The site on this nucleotidyltransferase domain-containing protein from Spirochaetales poses a problem of mixed chemistry. Exposed hydrophobic side chains on a helix lie beside a strand, with charged residues, mostly acidic, around them. A binder has to cover the greasy surface while leaving the nearby polar groups either a partner or access to water.

The target sequence is: MEDWPVTMRRFLQRRRMQRERTHQELHQRAAAQARDVVELIGQRYRPRRIIQWGSVLHPELFREFSDIDIAVEGITDPELFFRLVGDAEKLTTFPLDIVQLEQIDPAYRALILRKGVVVYECPQ

The starting binder is a nanobody: QVQLVESGGGLVQPGGSLRLSCVASGFVSPYGPTNWFRQAPGKEREFVAGVYGKFGSTYYADSVKGRFTVSRDDAKNTVYLQMNSLKPEDTGVYYCKRYDKPYGEDLWGQGTQVTVSS

This is the structural model for those sequences.
Amino acid sequence: MEDWPVTMRRFLQRRRMQRERTHQELHQRAAAQARDVVELIGQRYRPRRIIQWGSVLHPELFREFSDIDIAVEGITDPELFFRLVGDAEKLTTFPLDIVQLEQIDPAYRALILRKGVVVYECPQ
Amino acid sequence: QVQLVESGGGLVQPGGSLRLSCVASGFVSPYGPTNWFRQAPGKEREFVAGVYGKFGSTYYADSVKGRFTVSRDDAKNTVYLQMNSLKPEDTGVYYCKRYDKPYGEDLWGQGTQVTVSS
């Protein structure tokens, strides 16, 4: 007859591992959709740079309510940005937040540039 | 299904003001784009203004910049278009649009008429 505390520990460990696997799979889908968004923006709009930031960069923190966070540099025309966002929204089922790097608060811009990853840069 | 309802249109003299509302009747993503379009008789529908994202960034067509202001009240599921210094060329039916991400479709309101005339 197994000891009750040992059986409970095994049960709780299996639940934790299943949750971790579920979150890993969720993050993998978000990362794949984020790459699709970056590819469309780069190909169609040719910004100067695209920066990935936020929870997509941190797989162990990514959850069901987490966003895909992207900054674009070099898209300053409002109508062009509106089209870009509309196209990108159709490529993901996750919440998507795209910011124009030139239009946000300078302190926030600096944080994104420091903590983010450049995932696209238009050849000069 | 989520429905969008515009209101606040009417007849106003040049130089006047109107405030349009776009109310969503169900759950919508709070940060998704909400955009205003207008259509004058015999013309194509054109972009006017919009609001998007966590920080509520706003966007304006050149023809309305400085005269129109978009704002968002997330608690009421409502986006507003404040229209000041109205001109006869602002006349048309104003529509709001959202993309309903869970169902993959564009949502449009039925429109509200704005008429700027002496």

All structures and outcomes here are computed predictions, and none has been checked by experiment. Residues are numbered sequentially along each chain, without an antibody numbering scheme. Each variant is made from and compared with the template, meaning the best design so far.

The first variant changes glycine 32 to glutamine in CDR1, the first of the nanobody's binding loops. The glycine has no steady contact with the target. The variant is a poorer predicted binder, and the template stays. No reliable complex emerges, so contacts cannot explain the loss, though the loop may need glycine's flexibility or small size.

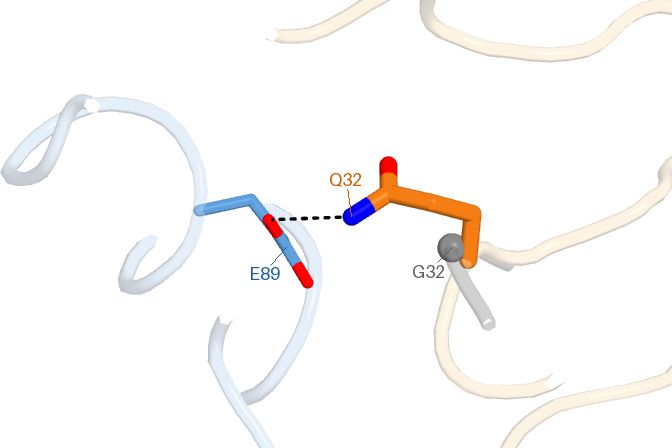
Glycine 32 to glutamine near target Glu89, with the old residue in gray, the new one in orange and the target's residues in blue. Only one of the repeated predictions is pictured each time, with dashes for its possible hydrogen bonds; the text counts only contacts that most of the models share.

Next comes lysine 101 to alanine in CDR3. The lysine forms a salt bridge with target Glu89, lies against Thr93 and hydrogen-bonds to the backbone of Phe94. This is a far poorer predicted binder, with no dependable placement on the target. Alanine has neither the reach nor the charged amine, and probably leaves both the acid and the backbone without their partner.

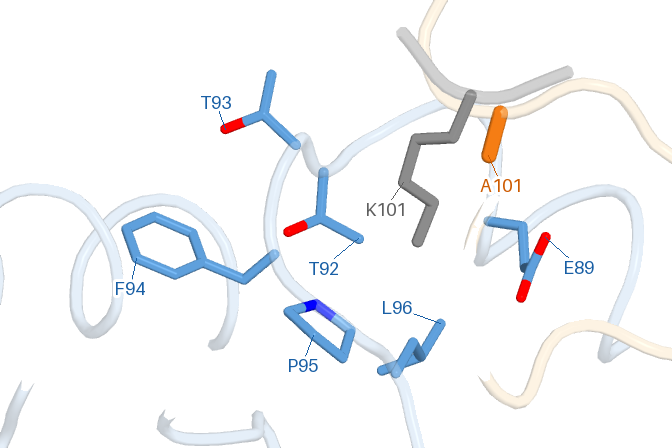
Lysine 101 to alanine, with target Glu89, Thr93 and Phe94.

One variant combines proline 33 to alanine in CDR1 with phenylalanine 55 to leucine in CDR2. The proline rests on target Val85 and Glu89, and the phenylalanine on target Val99 and Tyr108. The result is a far better predicted binder and becomes the template. Ala33 only grazes target Val85, while Leu55 keeps the contact with Tyr108. The binder's Tyr31 now hydrogen-bonds to target Asp67 and meets Pro95 and Asp97. Removing proline may let CDR1 settle differently, or leucine may fit its niche better, but neither mutation can be credited alone.

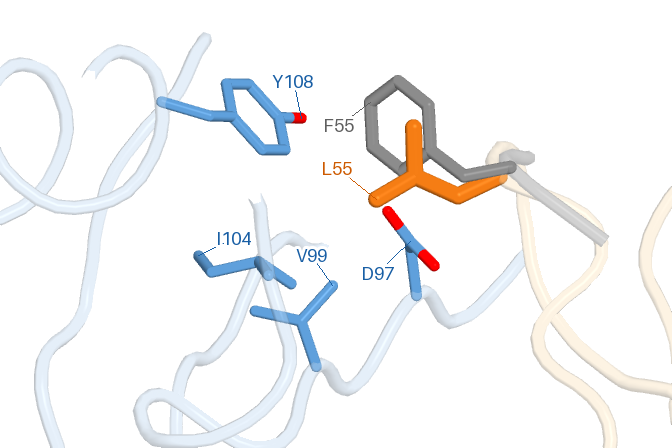
Phenylalanine 55 to leucine, with target Val99, Ile104 and Tyr108.

On this template, aspartate 106 to threonine replaces a CDR3 residue that forms a salt bridge with target Lys90. It gives a far poorer predicted binder. Thr106 makes no lasting contact, and the binder's Tyr31 lets go of target Asp67 and Asp97. Binder Lys101 gains packing against target Glu89 but loses a hydrogen bond to the Thr92 backbone. The lost charge pair may matter, although the disturbance spreads well beyond it.

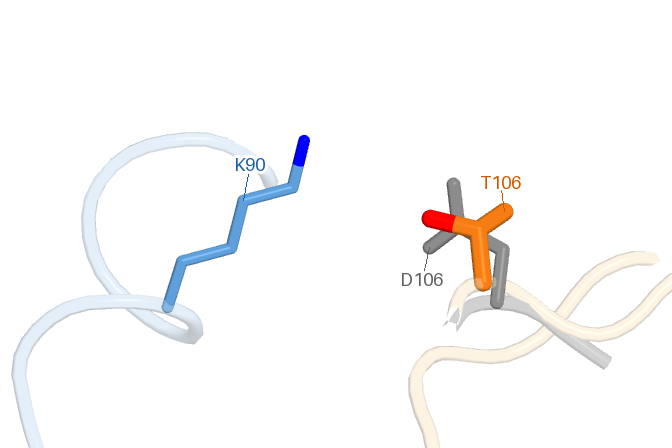
Aspartate 106 to threonine, beside target Lys90.

In CDR2, the next mutation is tyrosine 52 to valine. The tyrosine lies against target Phe81, Val85 and Ile98 and hydrogen-bonds to the backbone of Leu96 and Ile98. The variant is a far poorer predicted binder. Val52 touches target Phe82 instead, and although the binder's Ala33 and Tyr59 gain contacts, its Lys54 loses the salt bridge to target Asp69. A short nonpolar side chain apparently cannot link helix and strand as tyrosine does.

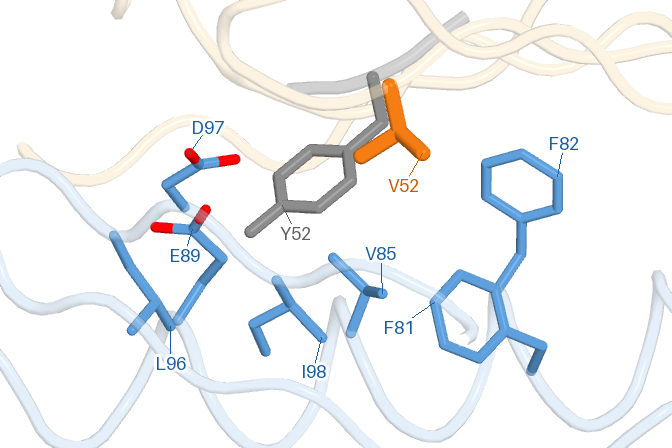
Tyrosine 52 to valine, among target Phe81, Phe82, Val85, Leu96 and Ile98.

Tyrosine 52 to leucine puts a longer aliphatic side chain in place of the same ring between helix and strand. This too is a far poorer predicted binder. Leu52 reaches target Phe82 and Val85 but makes no hydrogen bonds to the strand, and the binder's Tyr31 and Lys54 no longer lie against target Asp97. Hydrophobic contact alone seems insufficient here.

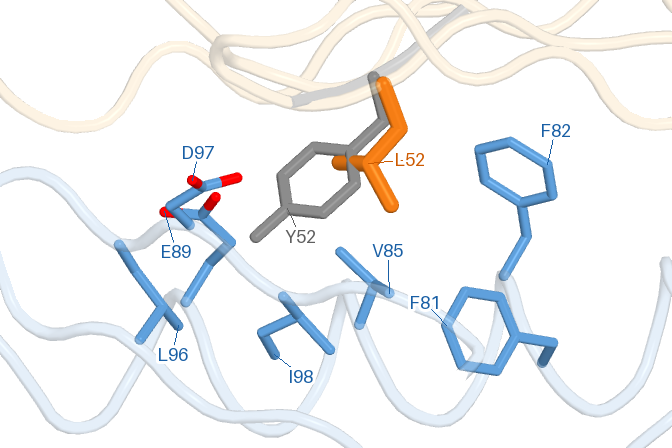
Tyrosine 52 to leucine, with target Phe82, Val85, Leu96 and Ile98.

Aspartate 106 to serine swaps the partner of target Lys90 for a small, neutral, unbranched residue. The outcome is a far poorer predicted binder, whose position on the target is uncertain. Since serine shares threonine's fate, branching is unlikely to be the whole explanation.

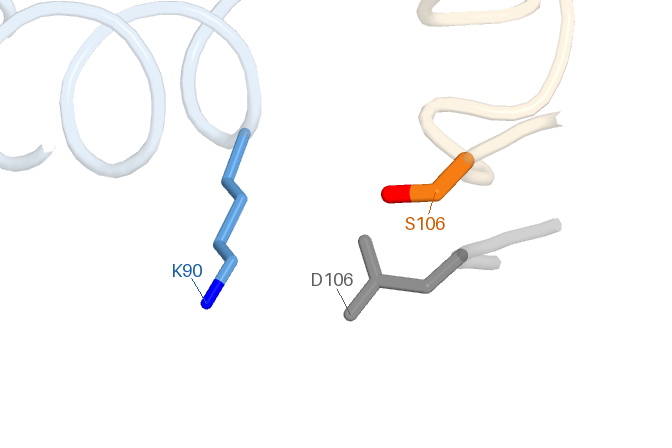
Aspartate 106 to serine, beside target Lys90.

Glycine 53 to serine is then paired with aspartate 106 to glutamate. The glycine brushes target Asp97, and the aspartate pairs with target Lys90. Together the mutations make a far poorer predicted binder, with no trustworthy model of the complex. Serine could crowd the strand, or glutamate could hold the negative charge too far out, and the two possibilities cannot be separated.

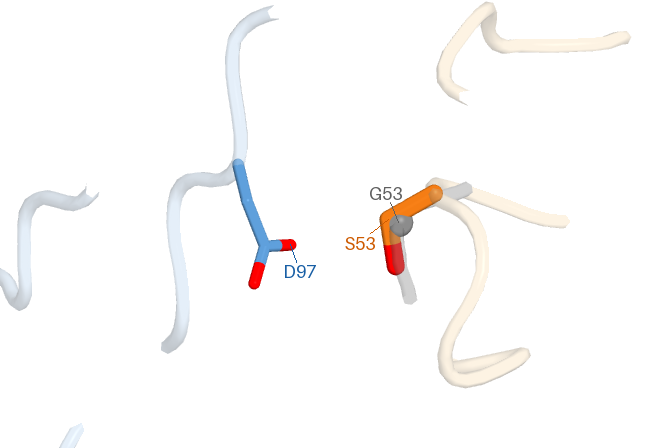
Glycine 53 to serine near target Asp97, with the variant laid onto the template's pose.

Leucine 55 to tryptophan enlarges the side chain that rests on target Tyr108. The variant is a far poorer predicted binder and finds no well-defined binding arrangement. Both phenylalanine and leucine are accommodated here, so the larger indole may exceed the available room.

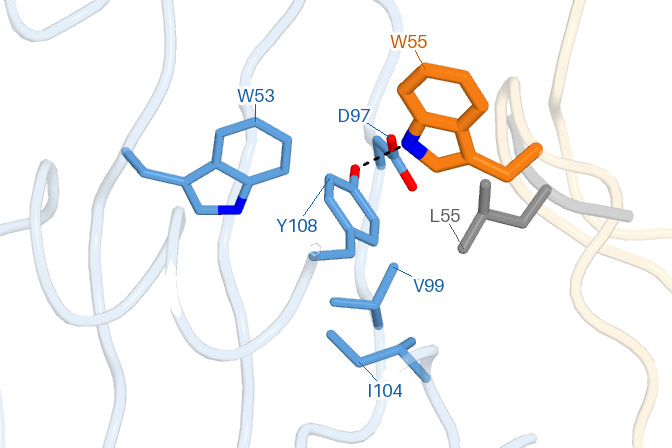
Leucine 55 to tryptophan, with target Trp53, Val99, Ile104 and Tyr108.

Its neighbor is changed next, lysine 54 to glutamine. The lysine forms salt bridges with target Asp67 and Asp69 and lies along Asp97, to which its backbone also hydrogen-bonds. A far poorer predicted binder results, and it cannot be placed reliably. Glutamine can donate hydrogen bonds but is neutral, which suggests that this acidic cluster needs a positive charge.

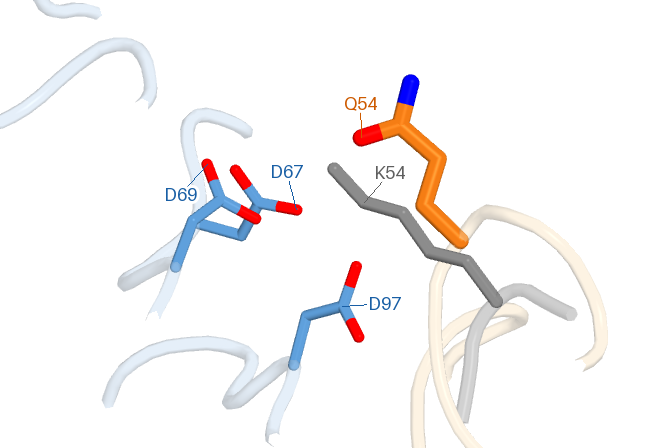
Lysine 54 to glutamine, facing target Asp67, Asp69 and Asp97.

Another variant joins tyrosine 31 to leucine with tyrosine 99 to aspartate. Tyr31 hydrogen-bonds to target Asp67 and touches Pro95 and Asp97, while Tyr99, in CDR3, covers target Glu89 and Lys90. This is a far poorer predicted binder, with no clear docking geometry. Placing a carboxylate beside target Glu89 is a plausible cost, but the leucine may also contribute.

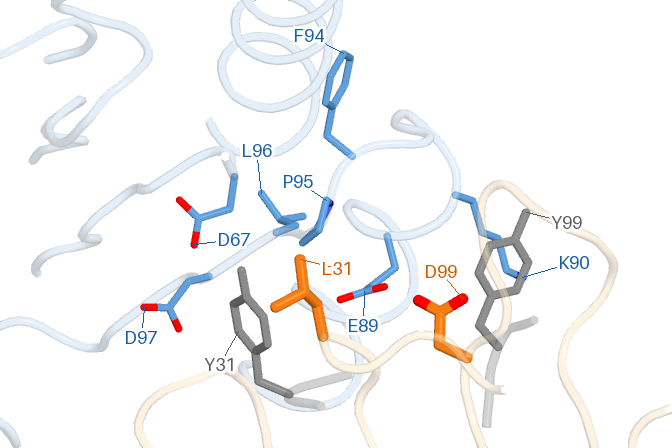
Tyrosine 31 to leucine and tyrosine 99 to aspartate, laid onto the template's pose, with target Asp67, Glu89, Lys90, Pro95 and Asp97.

Tyrosine 52 to glycine removes the side chain that spans target Phe81, Val85 and the strand backbone. The variant is a far poorer predicted binder, and its complex is too uncertain to read. Taken with valine and leucine, it suggests that the site depends on tyrosine's combination of a long, flat ring and a hydroxyl group.

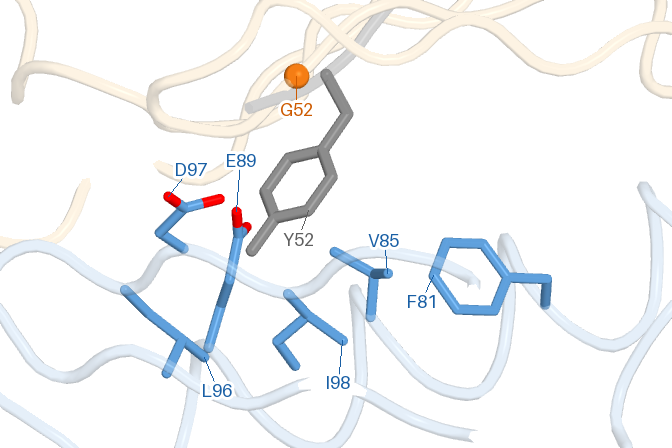
Tyrosine 52 to glycine, with target Phe81, Val85, Leu96 and Ile98.

Tyrosine 31 to isoleucine alters the CDR1 residue that touches target Asp67, Pro95 and Asp97. It yields a better predicted binder, which becomes the template. Ile31 keeps only the contact with target Pro95, and the binder's Leu55 gains one with target Ile104. A compact hydrophobic side chain against the proline appears to be enough. The salt bridge from binder Asp106 to target Lys90 also disappears, so that bridge alone is unlikely to explain the earlier losses at position 106.

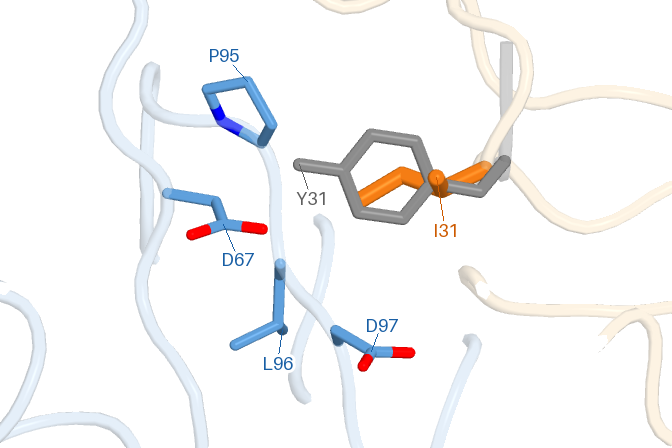
Tyrosine 31 to isoleucine, with target Asp67, Pro95 and Asp97.

Serine 57 to leucine changes a CDR2 residue with no consistent target contact. The variant is a better predicted binder and is carried forward as the template. Leu57 only skims target Gln103 and Ile104. Elsewhere, the binder's Ala33 and Asn35 gain contact with target Phe82, and its Phe47 with Pro78, while its Phe37 leaves Phe82 and its Leu55 leaves Ile104. The benefit may come more from a small reseating on the helix than from leucine's own contacts.

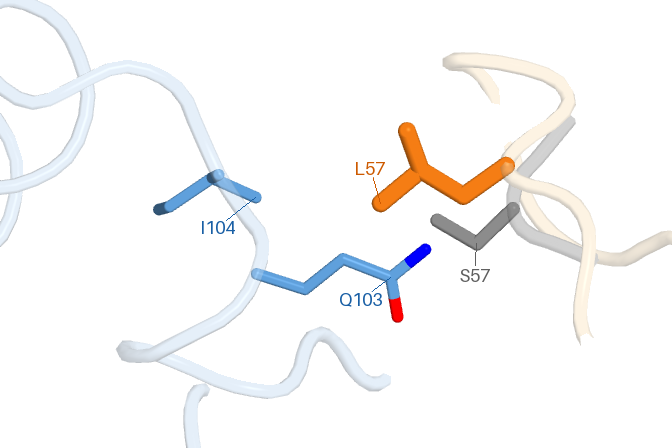
Serine 57 to leucine, near target Gln103 and Ile104.

Leucine 57 to isoleucine moves the branch point of the side chain that skims target Gln103 and Ile104. This is a poorer predicted binder, so leucine stays. Ile57 lightly touches target Gln100. The binder's Ile31 and Leu55 gain contacts, but its Ala33 and Tyr52 lose target Phe82 and its Phe47 loses Pro78. Side-chain shape here seems to influence how the nanobody sits on the helix.

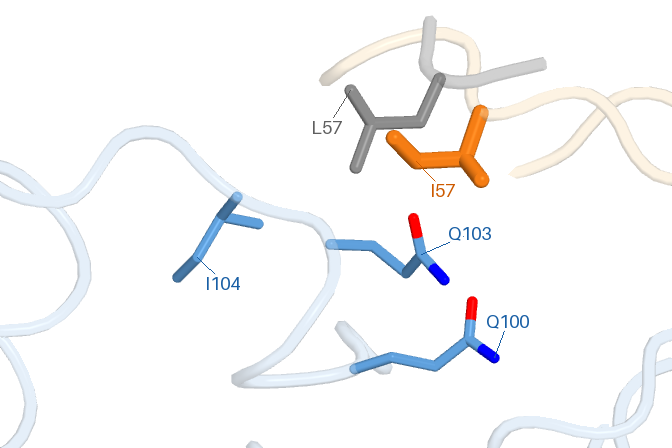
Leucine 57 to isoleucine, near target Gln100, Gln103 and Ile104.

Alanine 33 to arginine puts a long cation where a methyl group meets target Phe82. The variant is a far poorer predicted binder. Arg33 keeps that contact and forms a salt bridge with target Glu89. Binder Lys101, however, loses its own bridge to that acid and bonds to its backbone instead, while binder Tyr99 leaves target Lys90. The arginine probably competes for a charge that already has a partner.

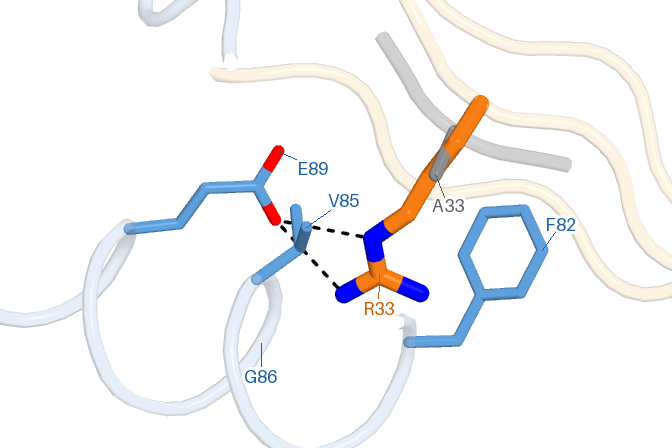
Alanine 33 to arginine, with target Phe82, Val85, Gly86 and Glu89.

The best design carries tyrosine 31 to isoleucine, proline 33 to alanine, phenylalanine 55 to leucine and serine 57 to leucine. It is a far better predicted binder than the starting nanobody, and its interface is modelled with confidence.

Its sequence is: QVQLVESGGGLVQPGGSLRLSCVASGFVSPIGATNWFRQAPGKEREFVAGVYGKLGLTYYADSVKGRFTVSRDDAKNTVYLQMNSLKPEDTGVYYCKRYDKPYGEDLWGQGTQVTVSS

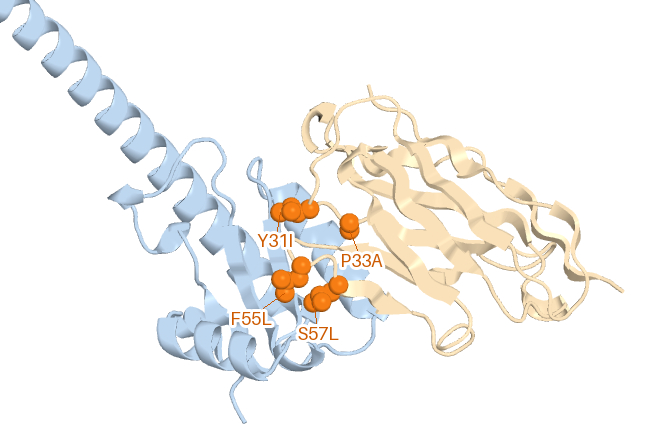
The whole final complex, with the target in pale blue, the binder in pale orange and the side chains that differ from the start as orange spheres.

For this target, the predictions favor a binder built around Tyr52, which covers the hydrophobic helix face and hydrogen-bonds to the strand backbone. They favor positive charges on either side, with Lys54 facing target Asp67 and Asp69, and Lys101 facing target Glu89 and the adjoining loop backbone. The binder's Asn35, Phe47, Tyr59 and Tyr99 complete the modelled cover of the helix, though none is tested alone.

Around this core, the predictions favor modest aliphatic side chains on the binder: isoleucine at 31, leucine at 57, and the combination of alanine at 33 with leucine at 55. Gly32 and Asp106 are best kept, for reasons the contacts do not settle, and Gly53 deserves caution. They disfavor replacing Tyr52 with a smaller nonpolar residue, neutralizing either lysine, putting tryptophan at 55, or adding a cation at 33 that competes for target Glu89.